An arginine near the target's N-terminus was met by both chains of the starting antibody Fv, with an aromatic ring from VH and a carboxylate from VL. The target was a restriction system Mrr-like N-terminal domain-containing protein from Rhodobacterales. All structures and binding outcomes here were computational estimates, and none was measured.

Target sequence: MIYREDQIRIEALIELSNSKSGTLTTTQLIELLEDRLAPNGKDAKIVDGRSDTYFSQKVRNLVSHRDQGLGLANQGLAIYNSEDESWTITEKGRNSIST

Starting Fv: VH: EVKLEESGAELVRPGASVTLSCAASGYTFTDEFMHWVKQPPVGGLEWIGTLDPEDDVTAYNQNFKGRATLTADKSSSTAYMELRSLTSEDSAVYYCTRLDSGGEGYSLFEPTYYWGQGTSVTVSS VL: DIQMTQSPSSLSASLGGKVTITCQSSQDILRFAGWYQHKPGKGPRLLIHYTFFRAPDIPSRFSGSGSGRDYSFSISNLEPEDTATYYCLQDQGDYWTFGAGTKLELK

Modelled complex:
Amino acid sequence: MIYREDQIRIEALIELSNSKSGTLTTTQLIELLEDRLAPNGKDAKIVDGRSDTYFSQKVRNLVSHRDQGLGLANQGLAIYNSEDESWTITEKGRNSIST
Amino acid sequence: EVKLEESGAELVRPGASVTLSCAASGYTFTDEFMHWVKQPPVGGLEWIGTLDPEDDVTAYNQNFKGRATLTADKSSSTAYMELRSLTSEDSAVYYCTRLDSGGEGYSLFEPTYYWGQGTSVTVSS
Amino acid sequence: DIQMTQSPSSLSASLGGKVTITCQSSQDILRFAGWYQHKPGKGPRLLIHYTFFRAPDIPSRFSGSGSGRDYSFSISNLEPEDTATYYCLQDQGDYWTFGAGTKLELK
């Protein structure tokens, strides 16, 4: 199963909303998403010369893509703190995924 | 501005092959998966397969396994679907489609899927 | 691999009324359910994405819900233009499965 970045953005917000603090580090987010989404195929392969899978690299790309297009920060859905490498969901983000 | 332009109608004989094209314009060809969908004259929509044009990774519906081949040409921003060993059951309209998730002014929760106009394939003796 | 069982196969309804169409997946699809409208001579039109979210320019009388294996789609305040075939779609990752479709006719 190969996931698109837009799908990973939505699922990241769900993990943040379900967390006790509304805050997860990128590493915590990767672990939770890998457990729940169970990527396979290319997404499960290690990127050449790195320890990351292609899937985990897509989760890390949420950070570099955060301020443009459908990025979580640009959309006002989550805030990234570069000092502790964490995401925090906003009130808008919580409201966007309420079921 | 986003367009998927499909190739023209095909009339082919049983047992032949056909290759359909889907030319993309209006955004970066490699940023989104390309999907191919069959609409038979009777019955419902059927997914054929998906191609990631970035690295040519594909997935296929079991019903088309071994008969369909999805490819892409990055230099022309064009996706292709080859369908082999045609029968009358393959007479249909064939669509290409992709998500536009990178657009300025679009919401993460309000995506647009762009569809080609469809290519009619008629398989007859 | 993933099946989508859509029902009913056809509906007749009155203008101004409401209809509900359901799809059941063979496994949990993590809310990656979409709903399409298809009319003869036109390409399919996305109505609902990720179970709940309307595509651009889709009126609020179209709505979706569900989770796990069970998904629903409703059209309220039916208009003549709603005569069409409606499909659910699972789009979890790079594999798609359409439901068999529901033909909606307005009286």

Numbering runs sequentially along each chain; antibody residues carry VH or VL, and unprefixed residues are the target's. That arginine, R4, belonged to an N-terminal loop leading into a helix bearing D6, Q7, I10 and E11. CDR-L3 followed the loop, while CDR-H3 reached across the helix toward Q75, L77 and I97. Each round was compared with the template, the best design so far, initially the starting Fv.

Round 1 introduced VH S101Y/VL D91S. The CDR-H3 serine had grazed L70, while the CDR-L3 aspartate formed a salt bridge with R4 and a backbone hydrogen bond to Q7. Predicted affinity was far lower, and no reliable pose emerged. Losing the charge pair was a possible cause, but this round could not separate the mutations.

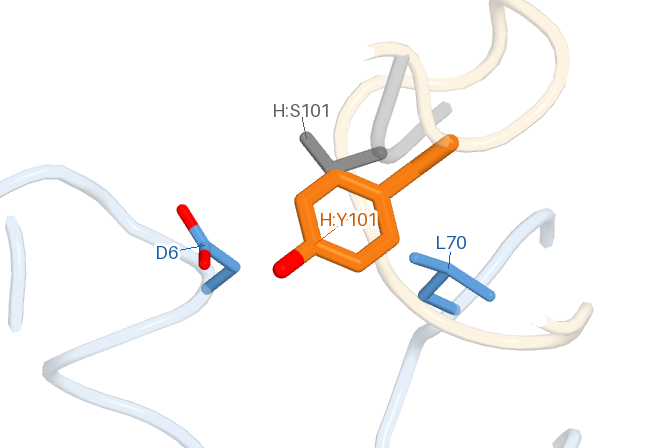
VH S101Y overlaid on the template pose near D6 and L70, with the old side chain gray, the new one orange and target residues blue. Dashes in these pictures mark polar contacts in a single prediction; the discussion ignores those that don't recur across predictions.

Round 2 made VH G105D/S107D in CDR-H3, where the glycine had no lasting contact and the serine brushed L70 and Q75. The pair was predicted to diminish binding greatly. The complex could not be modelled with confidence; perhaps the added charges, or the loss of glycine's flexibility, disturbed the loop.

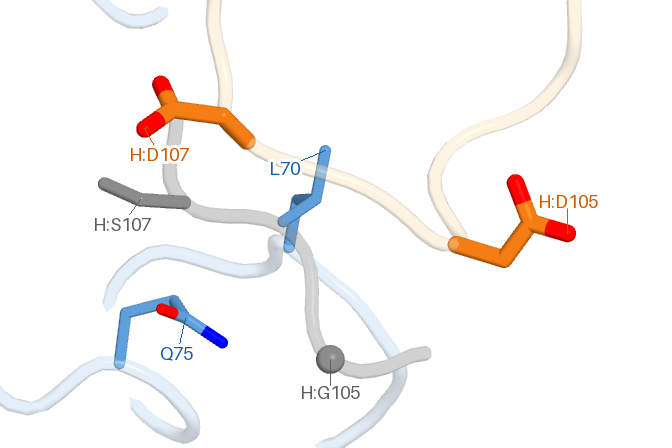
VH G105D/S107D near L70 and Q75.

In round 3, VH D55E/L99P changed a CDR-H2 aspartate salt-bridged to K42 and a CDR-H3 leucine lightly touching R4 and D6. The variant scored far below the template, with no dependable pose. Glutamate preserves the charge, so proline, which restricts the backbone, seemed the likelier culprit.

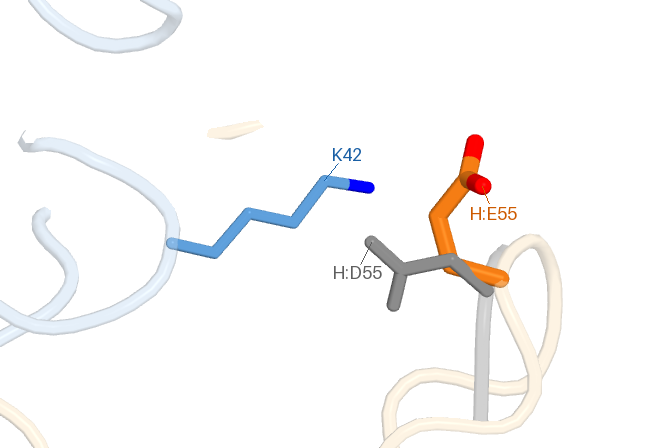
VH D55E overlaid on the template pose beside K42.

Round 4 tested VH L99P/L108F. Besides the lightly engaged VH L99, this replaced a CDR-H3 leucine lying against D6, R9, I10 and L77, its backbone hydrogen-bonded to Q75. The combination was predicted to be very harmful, and its placement was uncertain. Proline was again suspect, although phenylalanine might also have crowded the helix.

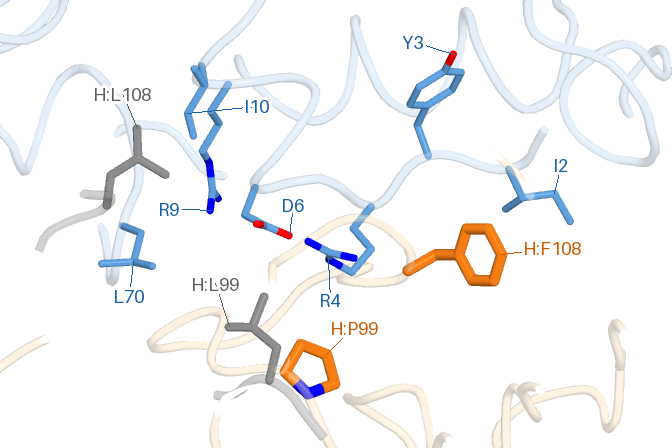
VH L99P/L108F overlaid on the template pose near R4, D6, R9 and I10.

Round 5 brought VH Y113K/VL Y50V. The CDR-H3 tyrosine had only skimmed R4, whereas the CDR-L2 tyrosine covered I10, E11 and I14 and hydrogen-bonded to E11. Predicted affinity fell sharply, and no convincing pose remained. Valine lacks both the ring's reach and its hydroxyl, and lysine may have been repelled by R4.

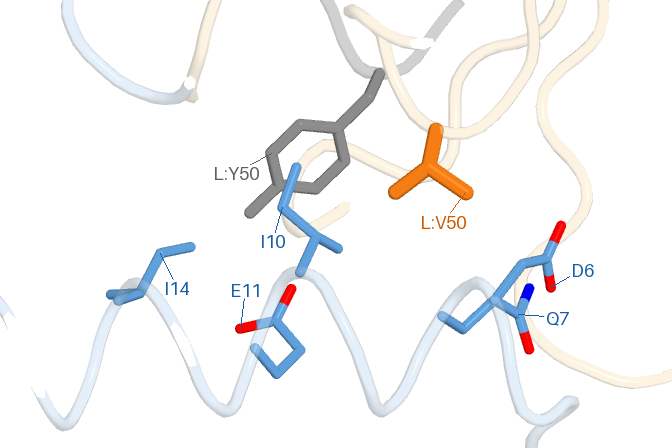
VL Y50V beside I10, E11 and I14.

Round 6 combined VL R31L/G93D. The CDR-L1 arginine had no persistent partner, and the CDR-L3 glycine lay loosely against M1, I2, R4 and Q7. This design scored far below the template and lacked a trustworthy pose. Possibly there was no room for a side chain so close to the target's N-terminus.

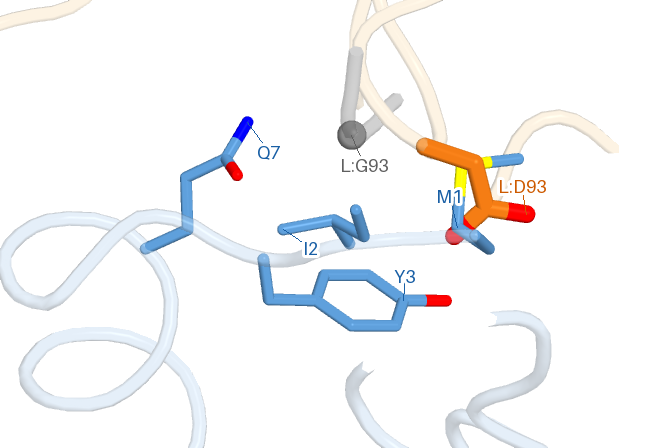
VL G93D overlaid on the template pose near M1, I2, Y3 and Q7.

Round 7 tried VH F109Y/VL F52V. The CDR-H3 ring had nestled among L13, L77, S96 and I97, and the CDR-L2 ring rested on T99. The pair was predicted to be harmless but no improvement, so the template stayed. The pose shifted: the tyrosine merely brushed L70, the valine had no regular partner, and VH L108 left R9 and I10. Other contacts apparently compensated, as VH E54 took over the K42 salt bridge, VH P111 met D6 and VL F53 reached I10.

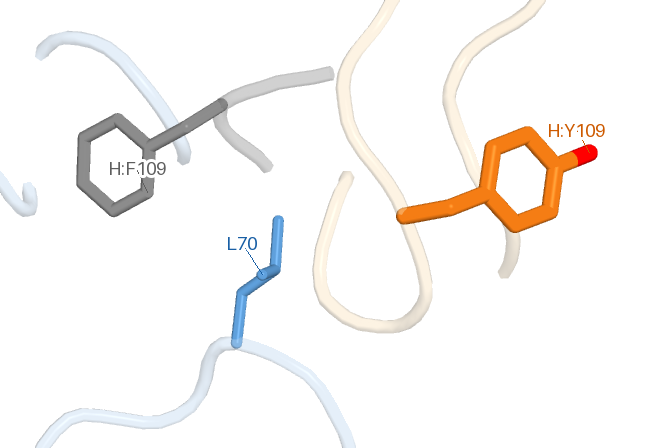
VH F109Y near L70, with the old binder overlaid on the new pose.

Round 8 applied VH S101Y alone, replacing the serine that grazed L70. It was predicted to boost binding and became the template. The tyrosine lay against D6 and L70 and hydrogen-bonded to D6, suggesting that a long aromatic with a polar tip suited this mixed surface. VL G93 and VL D94 also gained hydrogen bonds to Q7 and the I2 backbone, respectively. In hindsight, VL D91S probably caused the loss in round 1.

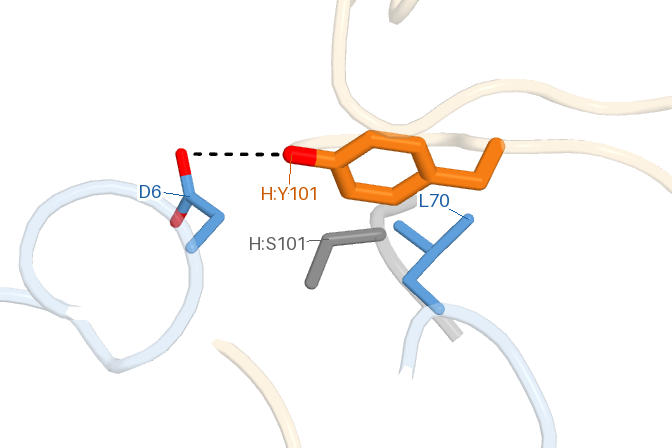
VH S101Y near D6 and L70, with the old binder overlaid on the new pose.

Round 9 made VH Y101H/VL D91Y, exchanging the tyrosine on D6 and L70 and the aspartate that engaged R4 and Q7. Predicted affinity was much lower, with no credible pose. Histidine might have fallen short of D6, but both replacements of VL D91 had now accompanied large losses, hinting that aspartate fitted there particularly well.

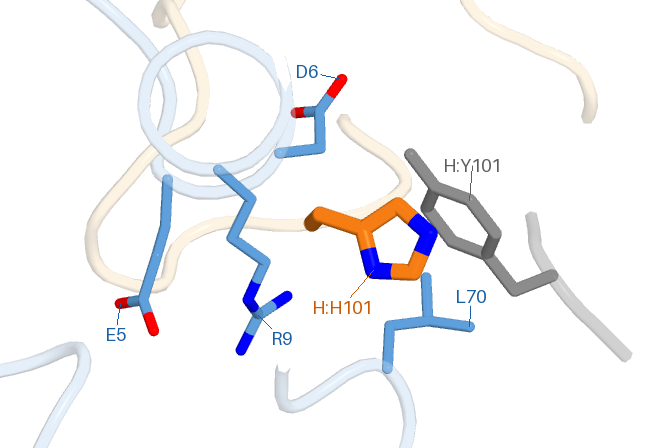
VH Y101H overlaid on the template pose near D6, R9 and L70.

In round 10, VL R31P replaced the CDR-L1 arginine that had no stable hold on the target. It scored below the template. Proline made no lasting contact either, so contacts did not explain the drop; it may have strained the loop carrying VL L30 and VL F32.

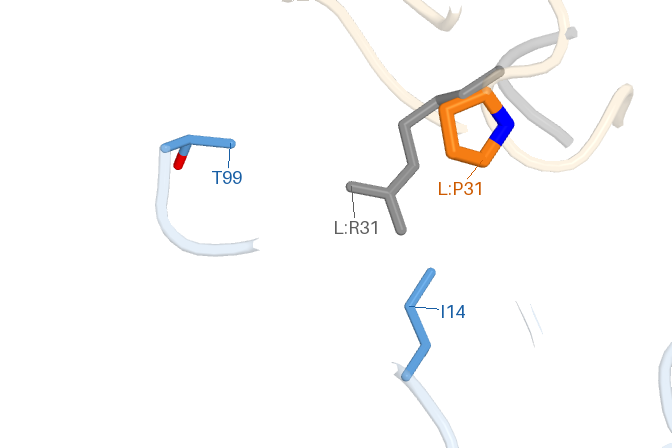
VL R31P with I14 and T99.

Round 11 paired VH Y106Q/VL Q92K. The CDR-H3 tyrosine had glanced off L70 and Q75, and the CDR-L3 glutamine rested on M1. Together they were predicted to be helpful and were carried forward. The new glutamine's backbone hydrogen-bonded to Q75, and the lysine stretched along M1 and Y3. VL L30 gained R36 and VL F53 gained S96, while VL F32 lost Y3 and VL D91 lost its R4 salt bridge. That bridge thus seemed dispensable, and the gain might have reflected a wider resettling.

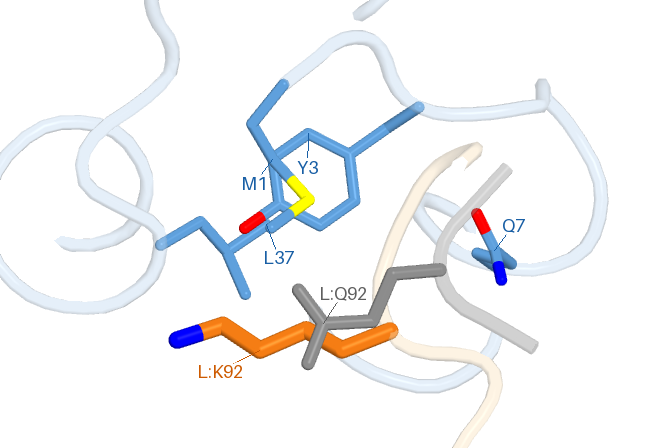
VL Q92K near M1, Y3, Q7 and L37.

Round 12 introduced VH L99Y/Y101W, altering the leucine that skimmed R4 and D6 and the tyrosine that held D6 and L70. The pair was predicted to diminish binding. The new tyrosine found no steady partner, and tryptophan still touched D6 but lost both the hydrogen bond and L70. Extra bulk seemed a poor substitute for a well-placed hydroxyl.

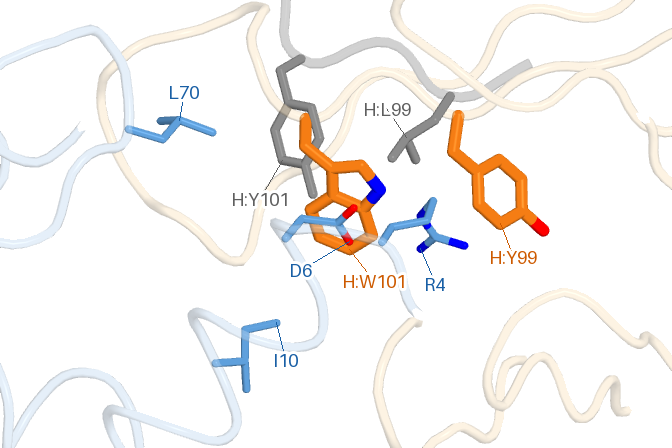
VH L99Y/Y101W near R4, D6, I10 and L70.

Round 13 tested VH E32Q/Q106K. The CDR-H1 glutamate had made slight contact with R4, and the CDR-H3 glutamine bonded to Q75 through its backbone. Predicted affinity was higher, making this the template. VH Q32 hydrogen-bonded to R4, and VH K106 kept the backbone bond. The new bond may have helped, as might a more positive charge facing an acidic target, but neither mutation was isolated.

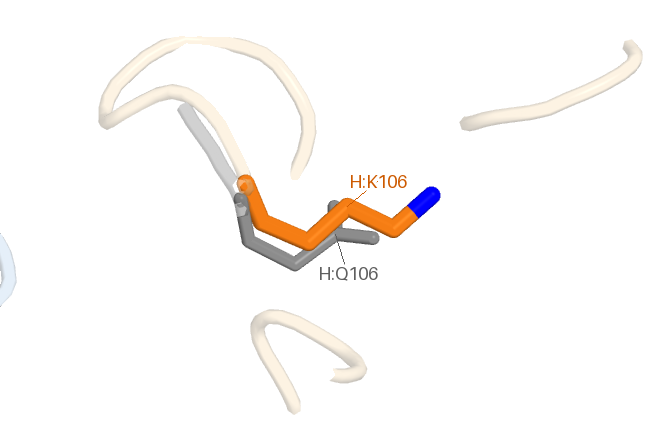
VH E32Q/Q106K at the VH K106 position, with no target residue close enough to draw.

Round 14 made VL A55S/Y95T. The CDR-L2 alanine had no consistent target contact, and the CDR-L3 tyrosine leaned on M1. The variant scored above the template and replaced it. Serine stayed unengaged and threonine only grazed M1, so the contacts offered no explanation.

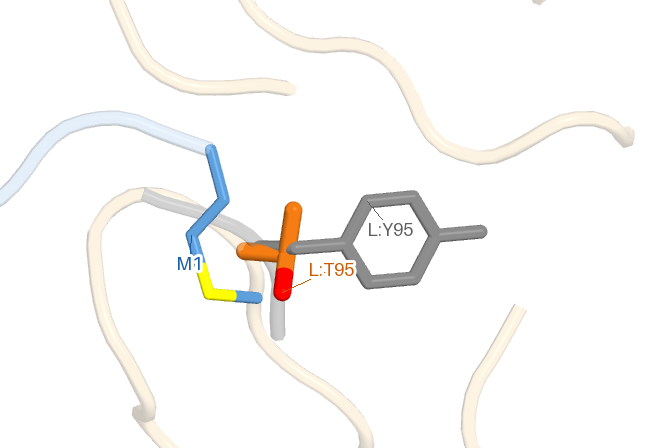
VL Y95T beside M1.

In round 15, VL G93R replaced the glycine whose backbone hydrogen-bonded to Q7. The mutation was predicted to be severely harmful, leaving no well-defined pose. Since an oppositely charged residue here had also accompanied a large loss in round 6, crowding or a backbone shape requiring glycine was more plausible than charge.

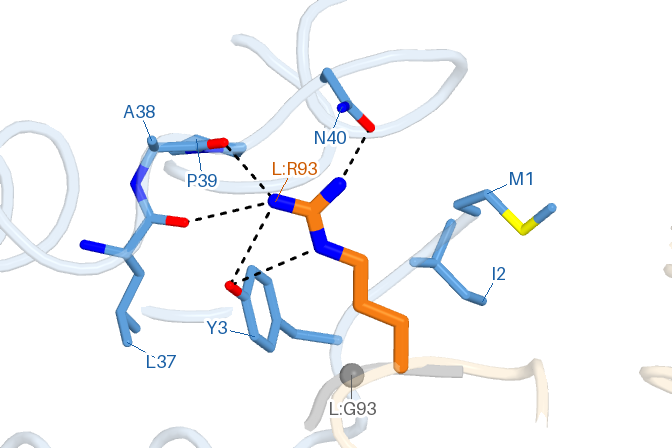
VL G93R near M1, I2, Y3 and L37.

Round 16 combined VH L99D/L108Y. The first leucine had brushed R4 and D6; the second lay on D6, R9 and I10 with a backbone bond to Q75. Predicted affinity was far lower, and the Fv adopted a different pose. Aspartate formed a salt bridge with R4, while tyrosine moved to H65, Q68 and G69 and hydrogen-bonded to the L70 backbone. As in round 4, an aromatic may have fitted poorly, though VH L99 changed both times.

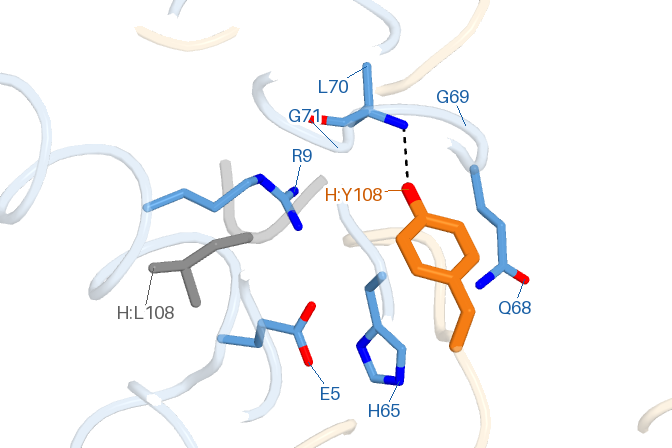
VH L108Y near H65, Q68, G69 and L70, with the old binder overlaid on the new pose.

Round 17 tried VH F109N/VL K92D. The phenylalanine had sat among I10, L13, L77, S96 and I97, and the lysine along M1 and Y3. The design scored far below the template and could not be placed reliably. Small, polar asparagine probably suited that hydrophobic patch poorly, though the charge reversal could also have contributed.

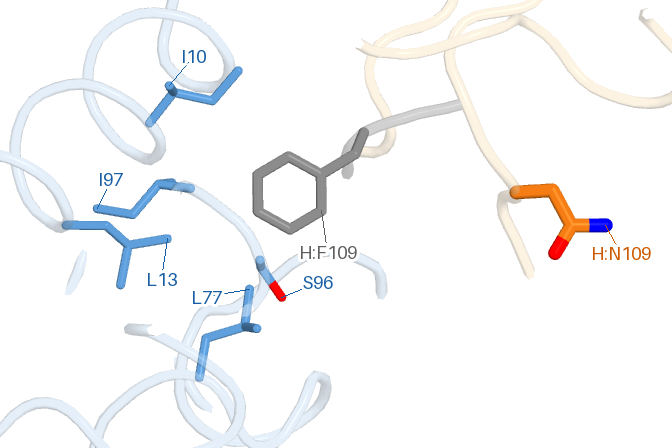
VH F109N overlaid on the template pose near I10, L13, L77, S96 and I97.

The best design was therefore that of round 14, carrying VH E32Q/S101Y/Y106K and VL A55S/Q92K/Y95T. It had a confidently modelled interface and far higher predicted affinity than the start.

Final Fv: VH: EVKLEESGAELVRPGASVTLSCAASGYTFTDQFMHWVKQPPVGGLEWIGTLDPEDDVTAYNQNFKGRATLTADKSSSTAYMELRSLTSEDSAVYYCTRLDYGGEGKSLFEPTYYWGQGTSVTVSS VL: DIQMTQSPSSLSASLGGKVTITCQSSQDILRFAGWYQHKPGKGPRLLIHYTFFRSPDIPSRFSGSGSGRDYSFSISNLEPEDTATYYCLQDKGDTWTFGAGTKLELK

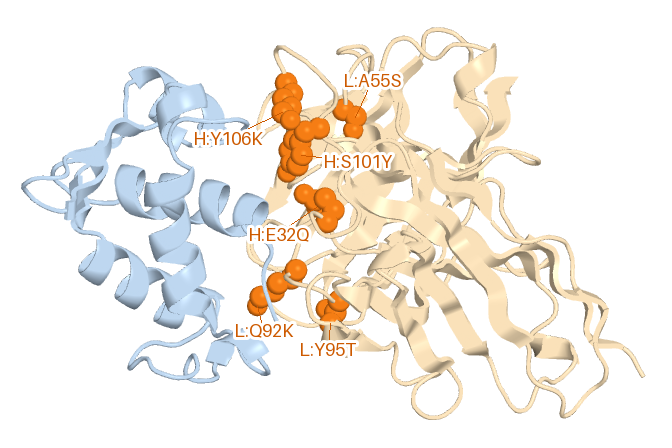
The final complex, with the target pale blue, the binder pale orange and side chains that differ from the start as orange spheres.

Overall, the predictions favored a CDR-H3 with tyrosine at VH 101 for D6 and L70, leucine at VH 108 against the helix, and phenylalanine at VH 109 for the patch around L13, L77 and I97, with backbone bonds to Q75. They also favored retaining tyrosine at VL 50 for I10, E11 and I14, and following the target's N-terminus with VL D91, a long side chain at VL 92, glycine at VL 93 and VL D94. VH F33 on I2 and R4, and VH D55 on K42, completed the modelled interface.

The clearest things to avoid were arginine at VL 93 and proline at VL 31. Evidence from paired mutations also argued, less firmly, against replacing VL D91 or VH L99, adding acidic residues to CDR-H3, enlarging VH 108, or putting a small polar residue at VH 109.